User: The target is the ferredoxin subunit of nitrite reductase and ring-hydroxylating dioxygenase from Acidobacteriota: MIVKLCDAKDLPAAGELKSFRGGKDFEICITPSQEGAGKLLAFDNRCPHQHAPLSAGHMDGCRVVCPYHAWSWDVTTGKSDNAADPDLPRYEVRQYGDEVFIQLPGSAG

The starting antibody Fv, with heavy (HC) and light (LC) chains each numbered sequentially: VH: QVQLQQSGPGLVKPSQTLSLTCGISGDSITNSRANWNWLRQSPSRGLEWLGRTYLASKLQNDYAVSMKSRITINPDTSRNQFSLQLNSVTPEDTAVYYCARWAGPSPSSTNKDNYVWGRGTLVTVSS VL: QSVLTQPPSASGTPGQRVTISCSGSSSFAEGNVVNWYQQVPGKPPKLLIYYNDKRPSGVSDRFSGSKSGTSASLAISGLQSEDEADYYCEALDVNSPEPVFGGGTKLTVL

Predicted complex (target, then binder):
Amino acid sequence: MIVKLCDAKDLPAAGELKSFRGGKDFEICITPSQEGAGKLLAFDNRCPHQHAPLSAGHMDGCRVVCPYHAWSWDVTTGKSDNAADPDLPRYEVRQYGDEVFIQLPGSAG
Amino acid sequence: QVQLQQSGPGLVKPSQTLSLTCGISGDSITNSRANWNWLRQSPSRGLEWLGRTYLASKLQNDYAVSMKSRITINPDTSRNQFSLQLNSVTPEDTAVYYCARWAGPSPSSTNKDNYVWGRGTLVTVSS
Amino acid sequence: QSVLTQPPSASGTPGQRVTISCSGSSSFAEGNVVNWYQQVPGKPPKLLIYYNDKRPSGVSDRFSGSKSGTSASLAISGLQSEDEADYYCEALDVNSPEPVFGGGTKLTVL
Repeated sequence: MIVKLCDAKDLPAAGELKSFRGGKDFEICITPSQEGAGKLLAFDNRCPHQHAPLSAGHMDGCRVVCPYHAWSWDVTTGKSDNAADPDLPRYEVRQYGDEVFIQLPGSAG
Repeated sequence: QVQLQQSGPGLVKPSQTLSLTCGISGDSITNSRANWNWLRQSPSRGLEWLGRTYLASKLQNDYAVSMKSRITINPDTSRNQFSLQLNSVTPEDTAVYYCARWAGPSPSSTNKDNYVWGRGTLVTVSS
Repeated sequence: QSVLTQPPSASGTPGQRVTISCSGSSSFAEGNVVNWYQQVPGKPPKLLIYYNDKRPSGVSDRFSGSKSGTSASLAISGLQSEDEADYYCEALDVNSPEPVFGGGTKLTVL
């Protein structure tokens, strides 16, 4: 399903992290790409390790660093630096005018 | 089994630098699954997190906002240890100082050694 | 600057259930995870509950945690004399960001 996530004016600066509620069941972390104007990266705000809020962490290049234990995931692929770790769920996000929309999975789960 | 060995002087004069060292056995300071913390505890201020060092793309540090102007944490990979320096101390810096290894449990790990603390070092700041 | 508030003391008799609260400002409610530590006098703190409600291996199931909004709670069932200790909650201040501890609760077993 496609859900309005936020207004474009509420987006963080490139390389910064901010979370938004994605419907009832999702909290979404957004970061504008440092590589290209207008490209947005969206992923689950819960650290795959133990659900710490990734929006309270920081970016190290293309990797998000969890604030509690400093584990990191590549936000362009969802992969950890350790193949045994769970992947970081990522979502398709697009800006249309002044609004930002996200593609979320259905209630299947 | 992971163990932390703290060392350093227990008495420091005001305006001087407090220096403590934490040696690591049973793990490596470059283990990217762990972060290496300094904390302190006093009757008036309770438990306070001071900062940490950890390996991301390189060794990095995070410091408590209140401490940023006075604190340095130095990892030493060759000695497998990390140190705390706190500049310009006052009597309000009197506390028991702890080093700690904090590692989150993983889906493949149930090891209770994920949170390991040193025994503590009482540092008194007094003239 | 955020604060986690705990009652300074709590008490119970052997066999009873005791709860210890931990409350924070709204900056702690947004995606926050609360840890709990037990500290016996003369020893460093020991992780008791992590990520709101999970127990490390070796921690008795008499200890349980919960979180709702800006409030968290540690419950101790079947209270025993060895449970007499100080208890601290800890959570991330998302604005700093950094770990912040509550002021601690001294539990007395009567």

Where is the site?

Model: It centers on target loops H49–P53 and P67–H69, with neighboring strands and a loop carrying D81 and D85. All structures and binding effects here, however believable, are computed rather than measured.

User: What does LC N35→R do in CDR-L1?

Model: It is computed to be unfavorable, so the start remains the incumbent, or best design so far. Neither can be placed reliably on the target, leaving no contacts to explain why.

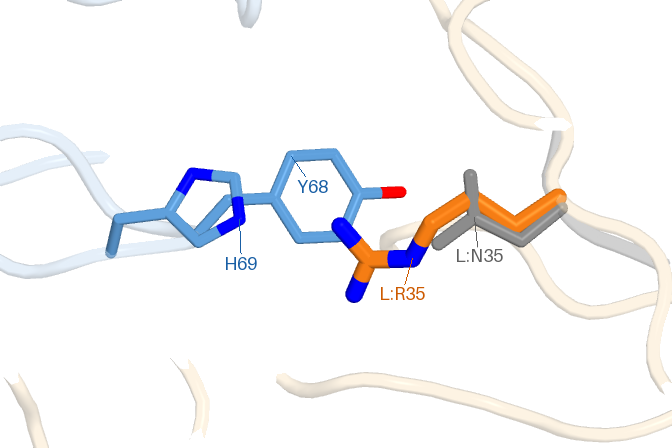
LC N35→R by target Y68 and H69, with the old side chain gray, the new orange and the target blue. The close-ups each come from a single predicted structure, whose polar contacts are dashed; the text follows the consensus of the predictions, so the two can differ.

User: And framework LC Y50→D with LC L92→N in CDR-L3?

Model: The pair is computed to be unfavorable. Placement stays uncertain, and neither replacement can be blamed individually.

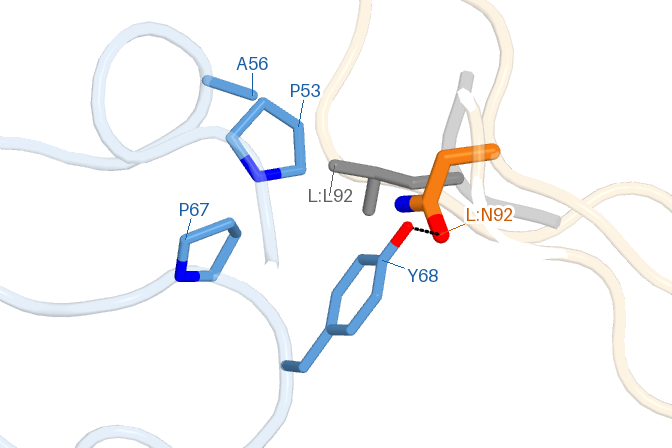
LC L92→N with target P53, A56, P67 and Y68.

User: LC V94→M, in CDR-L3?

Model: The computed effect is neutral, so valine stays. There is still no dependable binding mode to interpret.

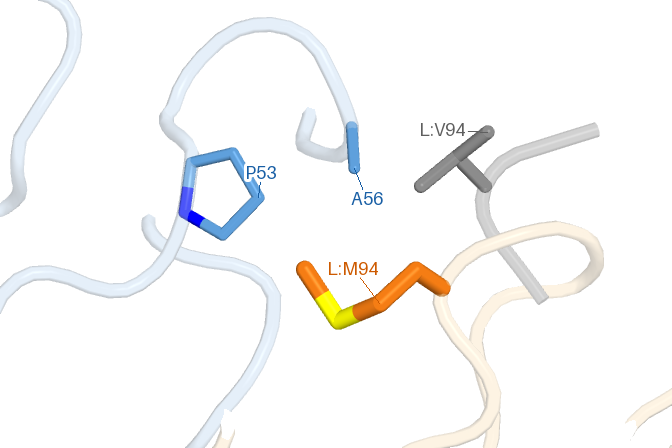
LC V94→M with target P53 and A56.

User: What about HC A56→V in CDR-H2?

Model: This is computed to be strongly favorable and becomes the incumbent. A credible binding mode emerges, with valine resting against target D60 and V65. Its two extra methyl groups probably fill space along these strands that alanine cannot.

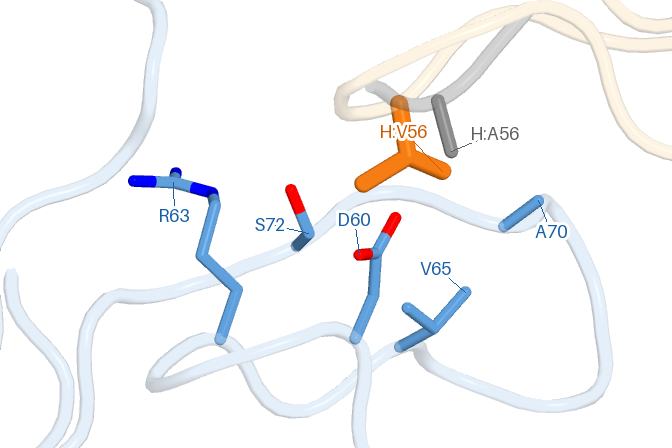
HC A56→V with target D60, V65 and A70.

User: HC N35→Y in CDR-H1, plus LC P97→M in CDR-L3?

Model: Together they are computed to be strongly unfavorable. Tyrosine trades asparagine's hydrogen bond to the target H69 backbone for one to C66, and lies along P67–A70. Methionine meets target A56, whereas proline met P67. The binder shifts, and despite new contacts, hydrogen bonds from HC S32, R33 and R52 disappear. The added bulk may displace it.

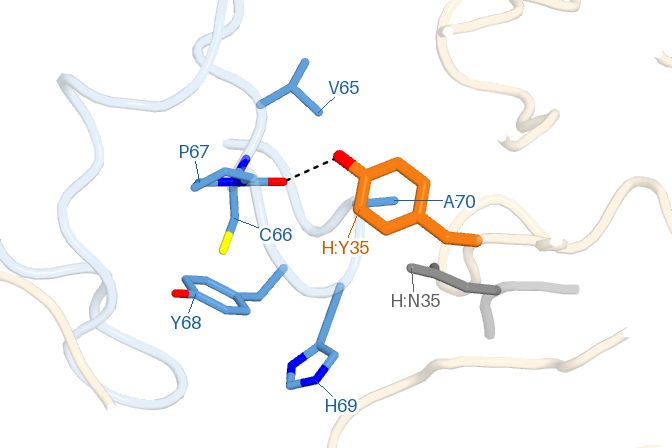
HC N35→Y with target V65–A70.

User: And HC N35→L alone?

Model: That is computed to be unfavorable. Leucine touches target H69 but cannot hydrogen-bond to its backbone, and the same HC S32, R33 and R52 bonds vanish. Both substitutes suggest that a small polar side chain here aligns its neighbors.

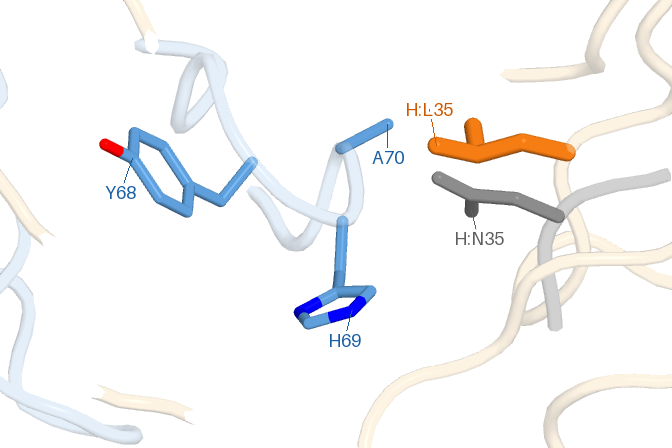
HC N35→L with target Y68, H69 and A70.

User: How about HC S32→N in CDR-H1 with HC A103→L in CDR-H3?

Model: Computed to be favorable, the pair joins the incumbent. Asparagine keeps serine's hydrogen bond to target D81, while leucine makes no lasting contact where alanine grazed H69. Some other contacts drop out, including backbone hydrogen bonds to target W71 and H49. The contacts do not explain the gain, and neither replacement can claim it alone.

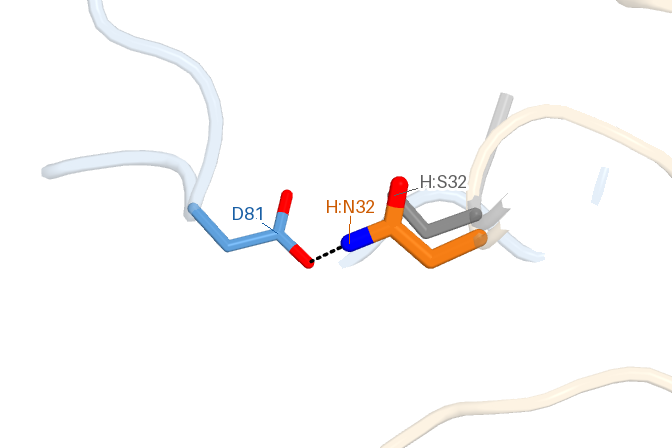
HC S32→N with target D81.

User: HC R33→F, in CDR-H1?

Model: The replacement is computed to be strongly unfavorable. Arginine lies against target W71 and forms salt bridges with D81 and D85. With phenylalanine, the binding mode becomes uncertain, presumably because a neutral ring cannot pair with those carboxylates.

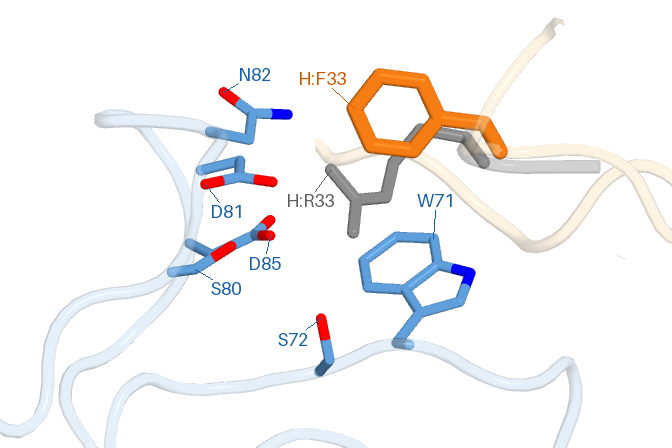
HC R33→F with target W71, D81 and D85.

User: What does LC A91→G do in CDR-L3?

Model: It is computed to be unfavorable. Alanine has no persistent target contact, and glycine only brushes Y68, while LC V94 loses target P53. Glycine's flexibility may loosen the loop.

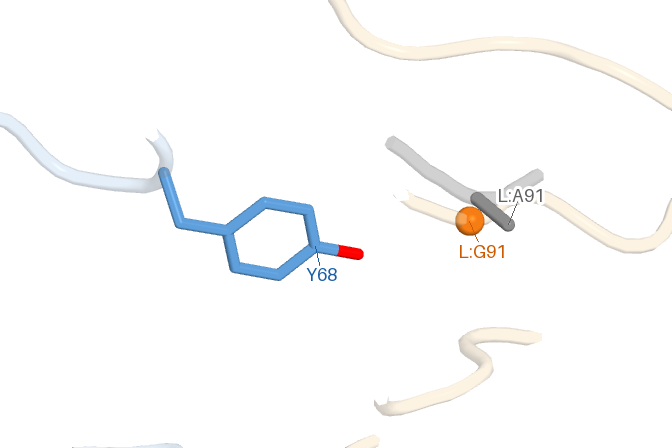
LC A91→G with target Y68.

User: And HC R52→M in CDR-H2?

Model: A strongly unfavorable effect is computed. Arginine hydrogen-bonds to the backbone of target P67 and Y68. Methionine is also long but lacks side-chain donors, which likely explains why the binder can no longer be placed reliably.

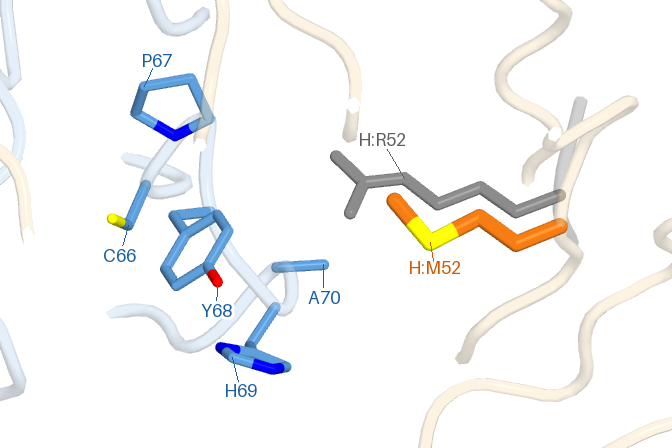
HC R52→M with target C66–A70.

User: HC N32→H together with HC R33→I?

Model: These are computed to be strongly unfavorable. The incumbent's hydrogen bond to target D81 and salt bridges to D81 and D85 give way to an uncertain placement. As with phenylalanine, losing arginine's charge could suffice, so histidine's share is unknown.

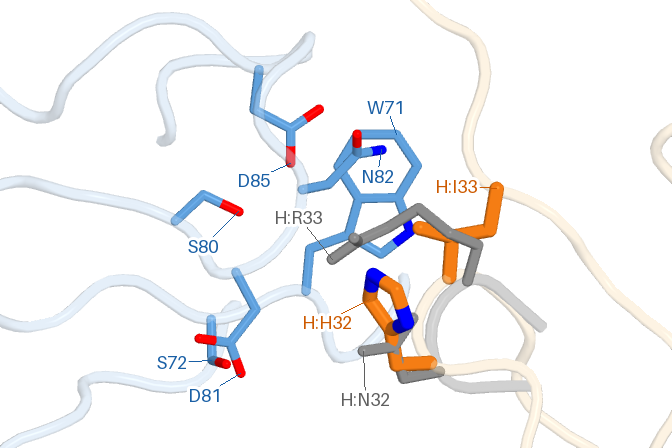
HC N32→H and R33→I with target W71, D81 and D85.

User: What about HC Y115→R in CDR-H3?

Model: Arginine here is computed to be strongly unfavorable. Tyrosine hydrogen-bonds to target H69, which arginine hardly reaches. HC R33 gains target N82, but LC V94 loses P53. The rigid ring probably positions its hydroxyl with a precision that a flexible chain lacks.

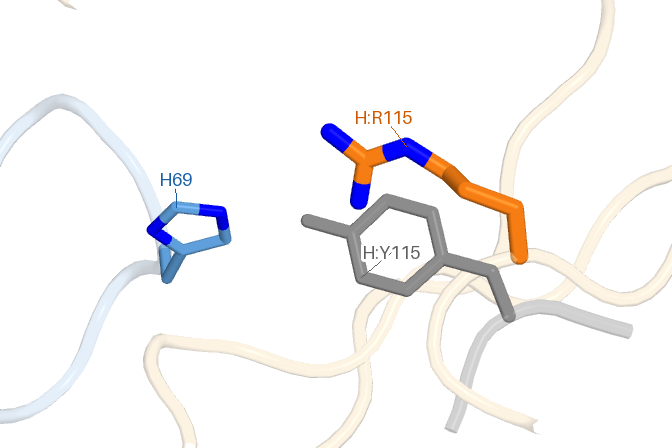
HC Y115→R with target H69.

User: LC P97→L, by itself?

Model: It is computed to be strongly unfavorable. Like methionine earlier, leucine meets target A56 instead of P67. LC L92 also loses target P67, LC V94 loses P53, and HC N35 fits less closely against H69. Proline plausibly holds CDR-L3 in shape.

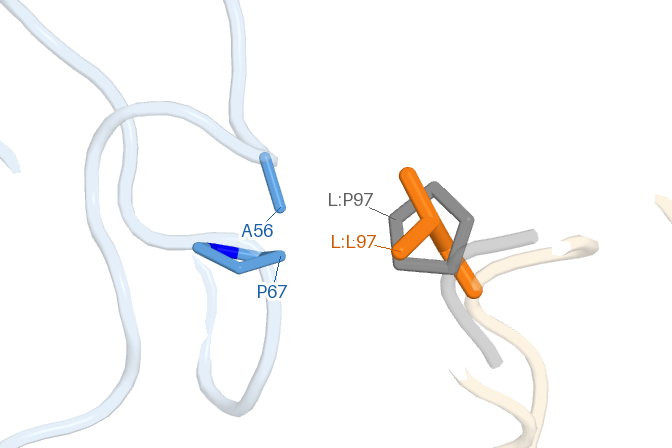
LC P97→L with target A56 and P67.

User: And LC N35→S with LC E90→M in CDR-L3?

Model: For this round, the computed result is strongly unfavorable. Both original residues hydrogen-bond to target Y68, and neither substitute keeps a stable contact. HC Y115, LC L92 and LC V94 lose contacts too. Y68 seems to need polar partners, though the two effects cannot be separated.

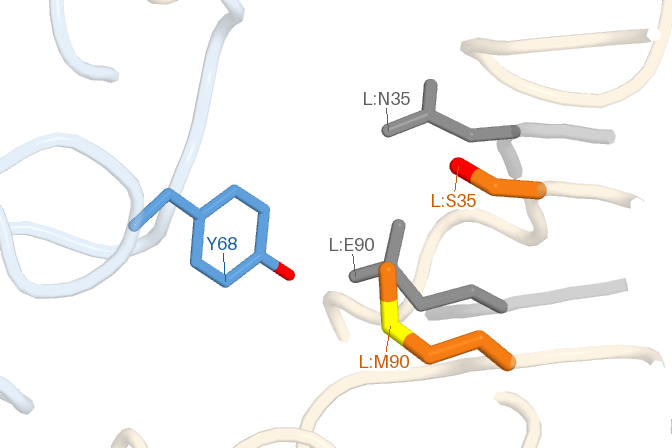
LC N35→S and E90→M with target Y68.

User: What does HC V56→K do?

Model: Lysine is computed to be unfavorable. It keeps target V65 and gives up D60, while gaining a backbone hydrogen bond to A70 and a salt bridge with D81. Those gains may not repay the cost of immobilizing and desolvating lysine. Alongside alanine, this suggests a preference for a medium-sized nonpolar group.

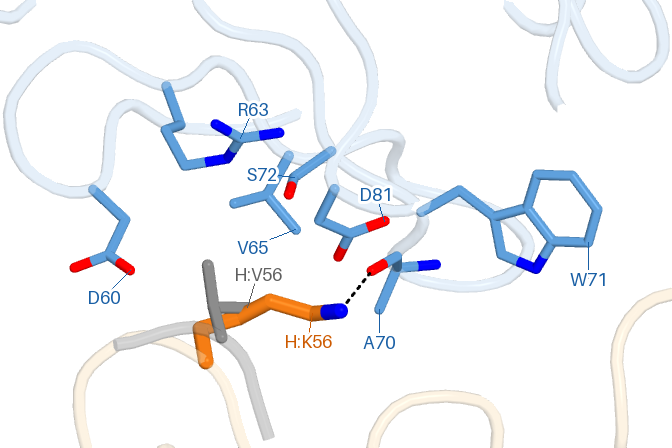
HC V56→K with target D60, V65, A70 and D81.

User: LC V33→S, in CDR-L1?

Model: The change is computed to be favorable and enters the incumbent. Valine presses against target Q50 and Y68, whereas serine only skims them. A smaller polar group may suit these polar neighbors, but the contacts alone do not explain the gain.

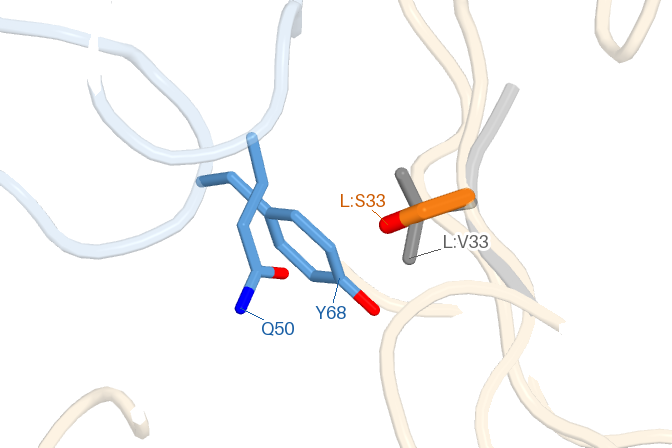
LC V33→S with target Q50 and Y68.

User: Which design comes out best?

Model: The one carrying HC S32→N, HC A56→V, HC A103→L and LC V33→S. It is computed to be far more favorable than the start, with a confidently predicted interface: VH: QVQLQQSGPGLVKPSQTLSLTCGISGDSITNNRANWNWLRQSPSRGLEWLGRTYLVSKLQNDYAVSMKSRITINPDTSRNQFSLQLNSVTPEDTAVYYCARWLGPSPSSTNKDNYVWGRGTLVTVSS VL: QSVLTQPPSASGTPGQRVTISCSGSSSFAEGNSVNWYQQVPGKPPKLLIYYNDKRPSGVSDRFSGSKSGTSASLAISGLQSEDEADYYCEALDVNSPEPVFGGGTKLTVL

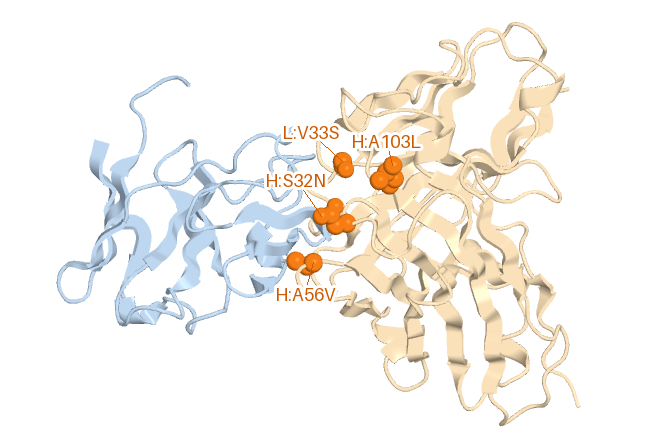
The final complex, with the target pale blue, the binder pale orange and changed side chains as orange spheres.

User: What does this target want from a binder?

Model: The predictions favor hydrogen-bonding partners around the target's P67–H69 loop: HC N35 and R52 for its backbone, HC Y115 for H69, and LC E90 for Y68, although E90 is only tested in a pair. They favor positive charge at HC R33, facing target D81 and D85 beside W71, with HC N32 also bonding to D81.

Compact nonpolar contacts complete the fit: HC V56 against target D60 and V65, and LC P97 against P67, with LC L92 and V94 covering P67 and P53. At LC 33, serine is preferred to valine.

The predictions discourage swapping the polar anchors for hydrophobic groups, enlarging HC N35, putting arginine at HC 115, and disturbing CDR-L3 at A91 or P97. Even an added salt bridge, as with lysine at HC 56, need not improve predicted binding.